A nanobody against a Coraliomargarita sinensis protein, mutation by mutation

A tyrosine stands out from a strand of this target, amid aliphatic side chains bordered by charged loops. The target is the soluble ligand binding domain-containing protein of Coraliomargarita sinensis, possibly just one domain of it, and the binder is a nanobody. All structures and binding outcomes here are computational predictions, and none has been measured.

Target sequence: MVTVLGHGVVEGKEGHYYFKTGYTLRQLLTDGTVELIKYPARVIRIQRESDKKKIISVDRKKLIEDPNIDGFTLKEGDIIYITEPFL

Starting nanobody: QVQLVESGGGLVQAGGSLRLSCAASGATYPPELMTWFRQAPGKEREFVAAVYWSDGRTTYLPSVKGRFTISRDNAKNTVYLQMSSLKPEDTAVYYCGGLYLVDRATDEWRMYWGQGTQVTVSS

Co-folded model of the target and the binder:
Amino acid sequence: MVTVLGHGVVEGKEGHYYFKTGYTLRQLLTDGTVELIKYPARVIRIQRESDKKKIISVDRKKLIEDPNIDGFTLKEGDIIYITEPFL
Amino acid sequence: QVQLVESGGGLVQAGGSLRLSCAASGATYPPELMTWFRQAPGKEREFVAAVYWSDGRTTYLPSVKGRFTISRDNAKNTVYLQMSSLKPEDTAVYYCGGLYLVDRATDEWRMYWGQGTQVTVSS
């Protein structure tokens, strides 16, 4: 289970998402599981249970478009922040 | 260094109410969002509520929607969780969290958590 939050998520679609071992952030973003606004922020931020203070930053565009980029395997307890772009 | 300090937890009978507070200090910039999570013994942390700092929009775990209200006081850098119609299944340690920009030049962000406050709901 992971938690998805942020203004880049369609209102009412924030919350918990369940997955099988080996499921990736690329899959979460591209298989229709989470509904995003049309233009979410390029950087996705992840807080992992193993280091609750550290934020992992992932380039959403590169993750989706470049097959050579690791898909970023999700772990139990990950909190994923998808925001609006800064103006 | 950001510090978050929760207060307001305690023992309450089912159907009762509690108000949790989370006071923030030491931040250079306002948070992106503030959130409440909870953890019951032997369970994973569970999202409860969040408030986005820019526009005050809120979001809730479906099972608490209509019973819990998250709110903020920007002047005091404080977030509240008003809990009503409490049930035994709401028994948990409640953690306040905040997502903060800590270095604008390097775009460094951190997530800070309080130490938690115990809420116990008896039947």

Numbering runs sequentially along each chain, not by an antibody scheme. That tyrosine is target Y81, which the nanobody reaches with its CDR1 and CDR3 loops. CDR2 meets the target loop bearing H7 and E14, while framework residues F37, F47 and W113 cover target T3, L5 and I79. Mutations are always in the binder, and each trial is built on and compared with the reference, the best design so far.

Trial 1 is L33M/W109F. In CDR1, L33 rests on target Y81, and in CDR3, W109 lies against target R45 and I55. The variant shows better predicted binding and becomes the reference. M33 touches target L5 as well as Y81, F109 keeps both of the tryptophan's partners, and binder E32 gains a hydrogen bond to target Y81. Flexible methionine may fit this hydrophobic patch better, but neither mutation can be credited alone.

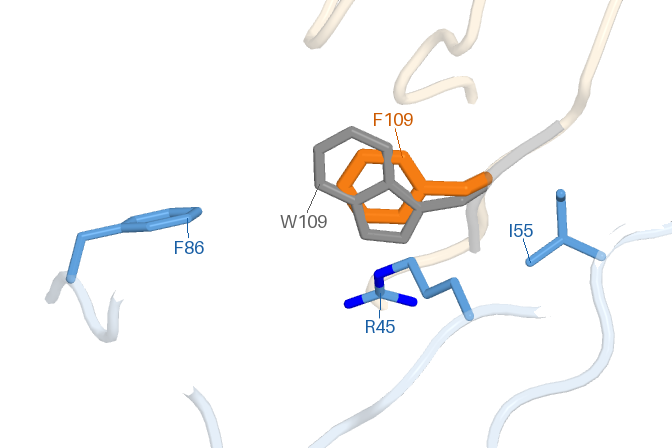
W109F beside target R45, I55 and F86, with the old side chain gray, the new one orange and target residues blue. Throughout, dashed lines are the polar contacts of just the one model drawn; the text follows the consensus of the predictions, so the two can differ.

Trial 2, D107K, replaces a CDR3 aspartate that forms a salt bridge with target R45. Its predicted effect is to weaken binding. The lysine only grazes target R45 and F86. The likely cause is the charge reversal, which removes the bridge and sets one positive group near another.

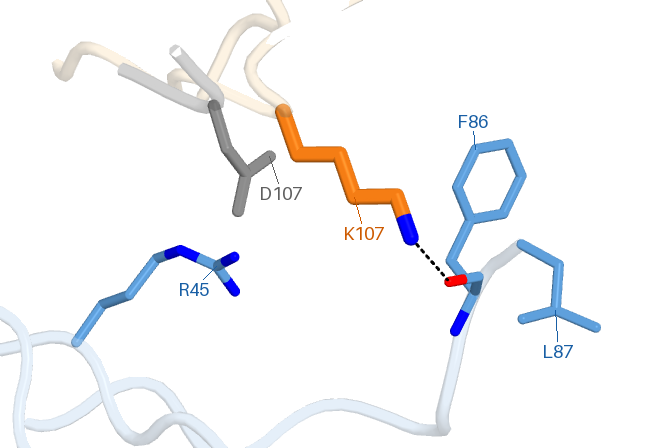
D107K with target R45, F86 and L87.

Trial 3 is L99S/D107G/F109R, all in CDR3. L99 contacts target I55 and Y81, D107 pairs with target R45, and F109 leans on target R45 and I55. The variant is predicted to bind the target far worse. No reliable complex emerges, so its contacts are unknown. Plausibly, it suffers from losing hydrophobic cover while confronting the target's arginine with a positive charge instead of a negative one.

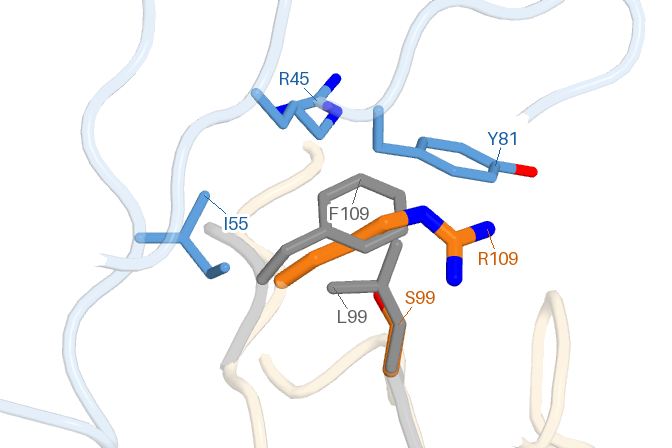
F109R and L99S laid onto the reference's pose, with target R45, I55 and Y81.

Trial 4, L99Y/D107A/F109Y, changes the same residues facing target R45, I55 and Y81. Relative to the reference, modelled binding deteriorates. Y99 reaches all of those target residues, but Y109 loses target I55 and A107 cannot form the salt bridge. The backbone hydrogen bond from binder M111 to target K53 also disappears. The added aromatic surface apparently fails to repay these losses.

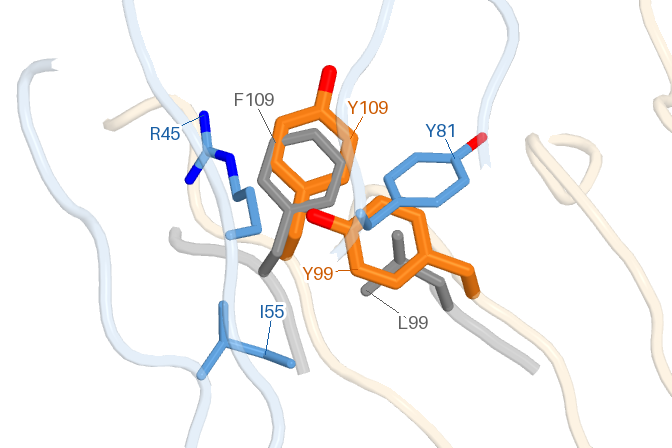
L99Y and F109Y with target R45, I55 and Y81.

Trial 5 is E32H/M33V/T59E. E32 hydrogen-bonds to target Y81, M33 covers target L5 and Y81, and T59 in CDR2 sits against target E14. As a result of these mutations, predicted affinity falls sharply. The binder cannot be placed with confidence. A glutamate at 59 may repel target E14, and valine may be too short to replace methionine.

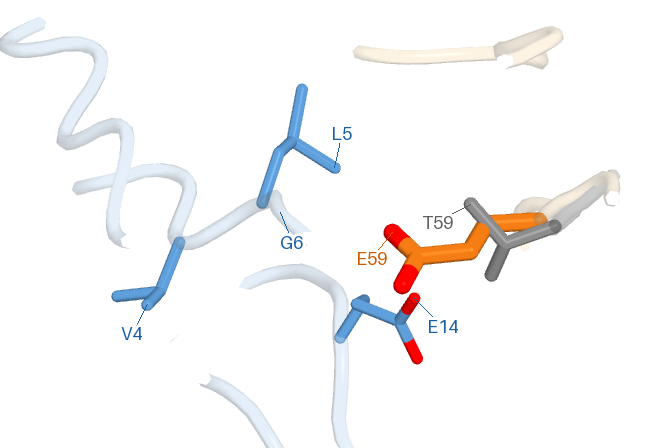
T59E laid onto the reference's pose, with target V4, L5, G6 and E14.

Trial 6 is R57K. This CDR2 arginine hydrogen-bonds to target H7, lies against target H7 and E11, and forms a salt bridge with target E14. Against the reference, R57K is predicted to make a poorer binder. Lysine retains only the packing on target H7. Charge alone thus seems insufficient, probably because arginine's broad guanidinium group can engage several partners in a way that lysine's amine cannot.

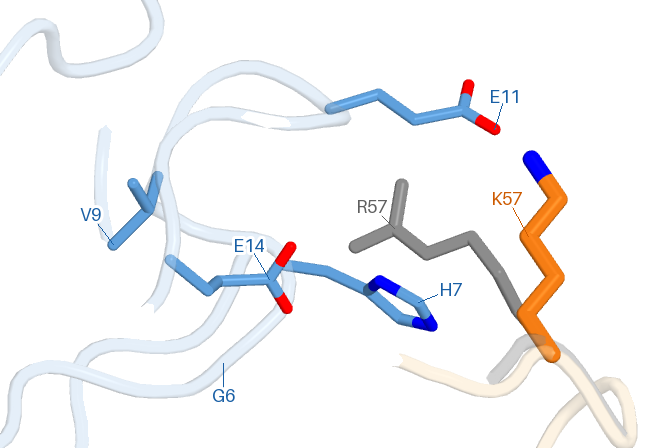
R57K with target H7, V9, E11 and E14.

Trial 7 is L101R/A105E/M111Q, in CDR3. Neither L101 nor A105 has a steady partner, while M111 touches target Q47 and I55 and shares a backbone hydrogen bond with target K53. The variant shows better computed binding and becomes the reference. R101 reaches target F86, and E105 remains unengaged. Q111 loses the backbone bond but keeps the packing, and now touches and hydrogen-bonds to target Y81. An amide suits a tyrosine's hydroxyl, and arginine can lie along an aromatic ring, so either contact could explain the gain.

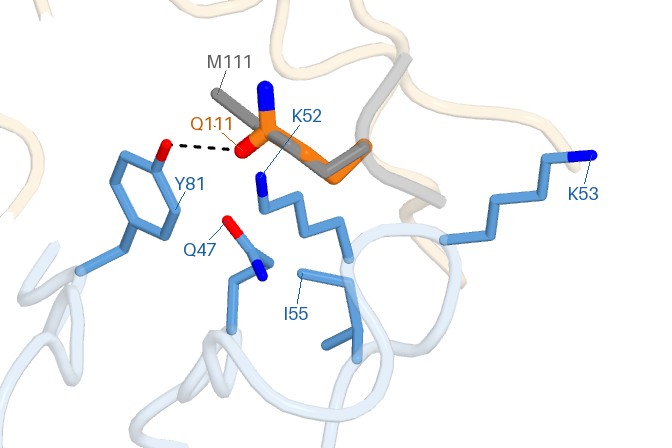
M111Q with target Q47, K53, I55 and Y81.

Trial 8 is T35R/S54K/T59Y. T35 in CDR1 skims target L5, S54 in CDR2 skims target H7, and T59 contacts target E14. The predicted effect is to weaken binding greatly, and no dependable pose is found. All three replacements are much larger, so crowding is a reasonable guess, as is the cost of putting a charge beside hydrophobic target L5.

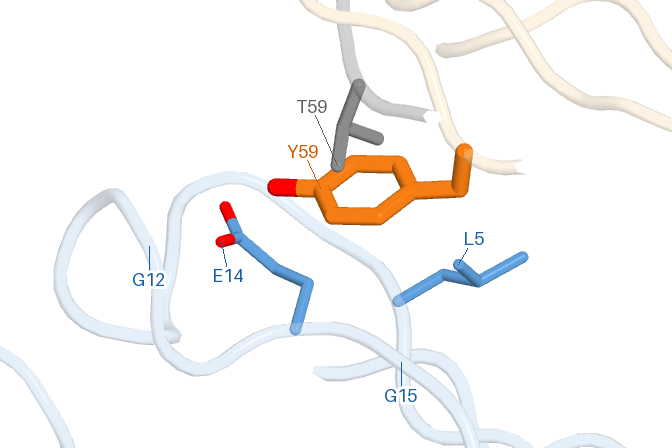
T59Y with target L5, G12, E14 and G15.

Trial 9, E32Y, changes a CDR1 glutamate that now rests against target T83. The variant is predicted to bind the target better and becomes the reference. Y32 keeps that contact, packs against target E84, and hydrogen-bonds to both target E84 and the backbone of target H7. Here the credit belongs to a single mutation. Tyrosine probably helps by linking two target loops and by removing a negative charge near an acidic residue.

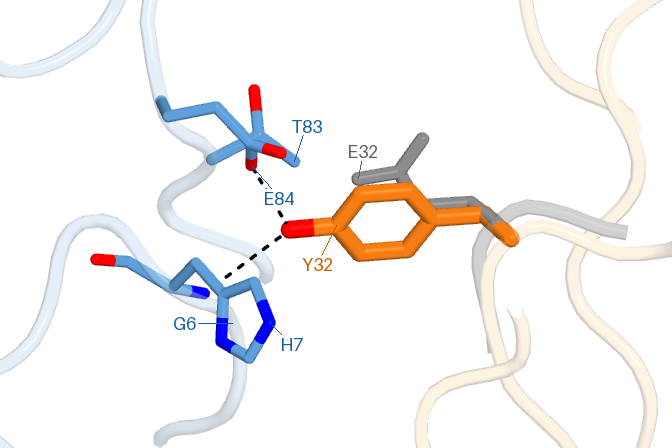
E32Y with target G6, H7, T83 and E84.

Trial 10 is D55V/T59R, in CDR2. D55 hydrogen-bonds to target H7, and T59 touches target E14. Compared with the reference, predicted binding deteriorates. R59 gains a salt bridge with target E14 and contact with target E11, but V55 hardly meets the histidine. The lost hydrogen bond may outweigh a bridge to a glutamate that binder R57 already engages.

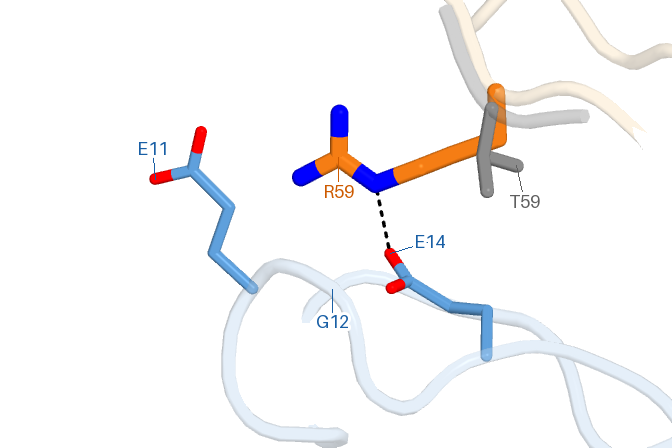
T59R with target E11, G12 and E14.

Trial 11 is Y32H/R57Y/D107V. Y32 bonds to target H7 and E84, R57 to target H7 and E14, and D107 to target R45. With these mutations, expected affinity decreases steeply. The modelled pose is too uncertain to read, but removing the salt bridges of both CDR2 and CDR3 is a likely contributor.

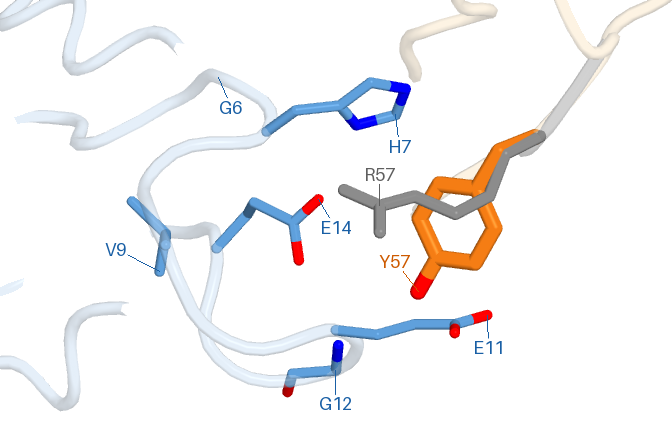
R57Y laid onto the reference's pose, with target H7, V9, E11 and E14.

Trial 12 is Y32E/R101G. Y32 spans target H7, T83 and E84, while R101 lies on target F86. This pair is predicted to leave the nanobody a much poorer binder. E32 touches only target T83, G101 has no steady contact, and binder D107 also leaves target F86. Undoing trial 9 presumably explains part of the drop, and glycine may add to it by shedding a contact and loosening CDR3.

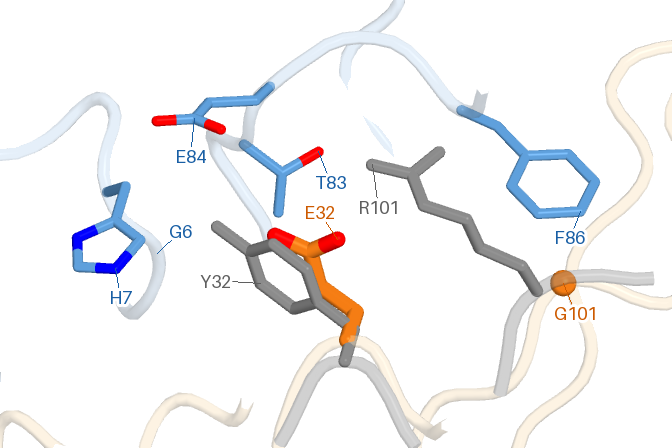
Y32E and R101G with target H7, T83, E84 and F86.

Trial 13 is D55G/R104D/E108W. D55 hydrogen-bonds to target H7, while in CDR3, R104 and E108 merely brush target F86 and R45, respectively. The variant shows poorer predicted binding. None of the new residues holds a steady contact, although binder Y32 and F109 now reach target F86. As in trial 10, suspicion falls on losing D55, but neither trial isolates it.

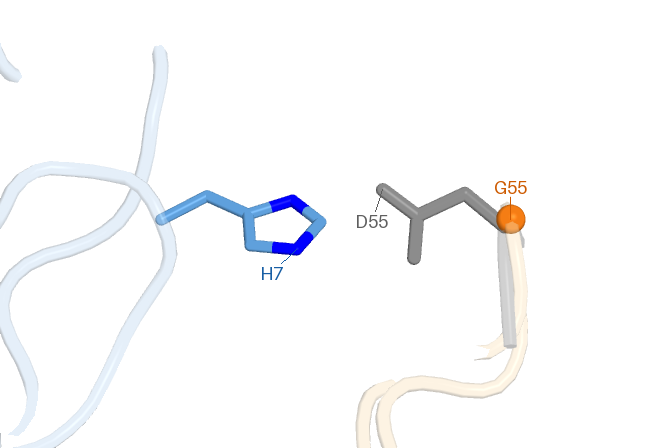
D55G with target H7.

Trial 14 is Y32F/R101Y/Q111L. Y32 hydrogen-bonds to target H7 and E84, R101 contacts target F86, and Q111 hydrogen-bonds to target Y81. The computed effect is to weaken binding severely, with no trustworthy pose to inspect. Phenylalanine lacks tyrosine's hydroxyl and leucine lacks glutamine's amide, which suggests that similar bulk cannot replace these polar groups. The change at 101 may also contribute.

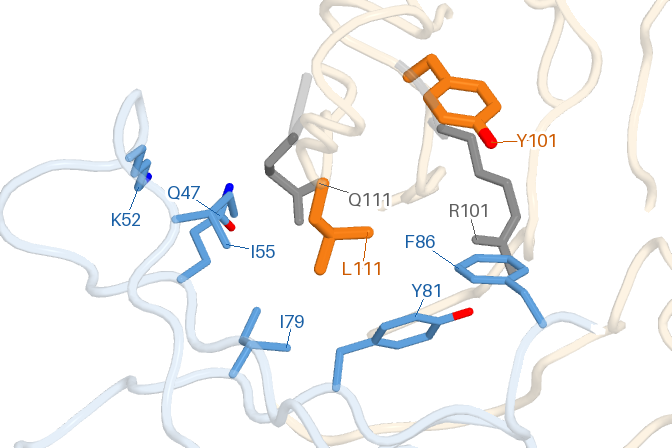
Q111L and R101Y with target Q47, I55, Y81 and F86.

Trial 15 is Y52T/R57K/F109E. Y52 in CDR2 covers target G6 and H7 and hydrogen-bonds to the target's G6 backbone and E14. R57 engages the same loop, and F109 now lies against target R45 and T83. The variant is expected to bind the target far worse, and its placement is unresolved. R57K is already unfavorable alone, and removing two aromatic rings probably compounds the damage.

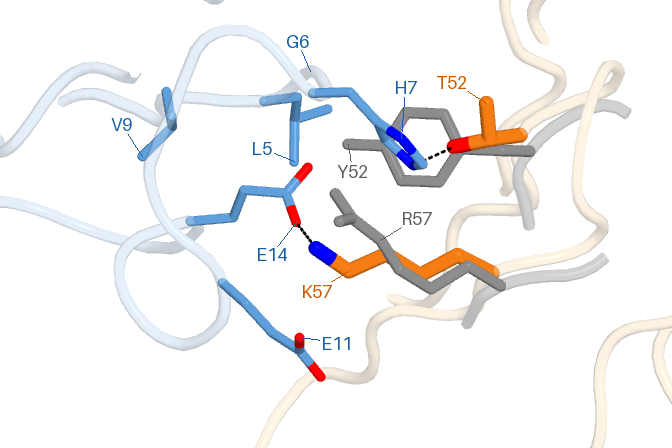
R57K and Y52T with target G6, H7, E11 and E14.

Trial 16 is T106R/F109W, in CDR3. T106 has only glancing contact with target F86, and F109 meets target R45 and T83. Predicted binding stays about the same, so the reference is kept. R106 finds no steady partner, W109 touches target R45 and L87, and binder R101 leaves target F86. Gains and losses may cancel, and either aromatic seems acceptable at 109, a further reason not to credit trial 1 to W109F.

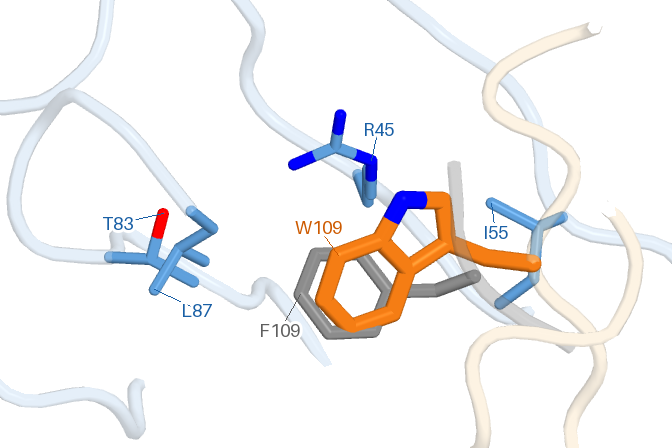
F109W with target R45, I55, T83 and L87.

The best design overall comes from trial 9 and carries E32Y/L33M/L101R/A105E/W109F/M111Q. It is predicted to bind far better than the starting nanobody, with a confidently modelled interface.

Final nanobody: QVQLVESGGGLVQAGGSLRLSCAASGATYPPYMMTWFRQAPGKEREFVAAVYWSDGRTTYLPSVKGRFTISRDNAKNTVYLQMSSLKPEDTAVYYCGGLYRVDRETDEFRQYWGQGTQVTVSS

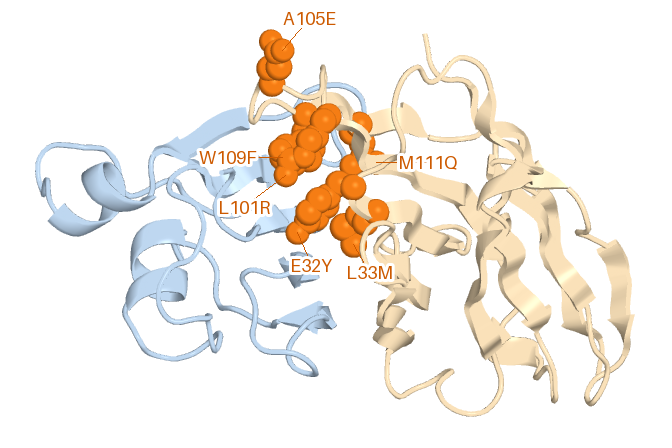
The final complex, with the target pale blue, the binder pale orange and side chains that differ from the start as orange spheres.

The predictions favor a binder that covers the target's strands with hydrophobic side chains and meets its polar groups precisely. Around target Y81, that means methionine at binder position 33, leucine at 99 and a hydrogen-bonding glutamine at 111, although these are tested only in combinations. Binder framework residues F37, R45, F47 and W113 extend the interface but are never varied.

The clearest preferences, from single mutations, are tyrosine at 32 for target H7 and E84, arginine at 57 for target H7 and E14, and aspartate at 107 for target R45. Combined mutations also point to Y52 and D55 along the target's H7 loop, a small threonine at 59, arginine at 101 beside target F86, and phenylalanine or tryptophan at 109 against target R45. The predictions disfavor positive charge facing target R45, lysine at 57, enlarging 35, 54 and 59 together, and trading hydrogen-bonding groups for purely hydrophobic ones.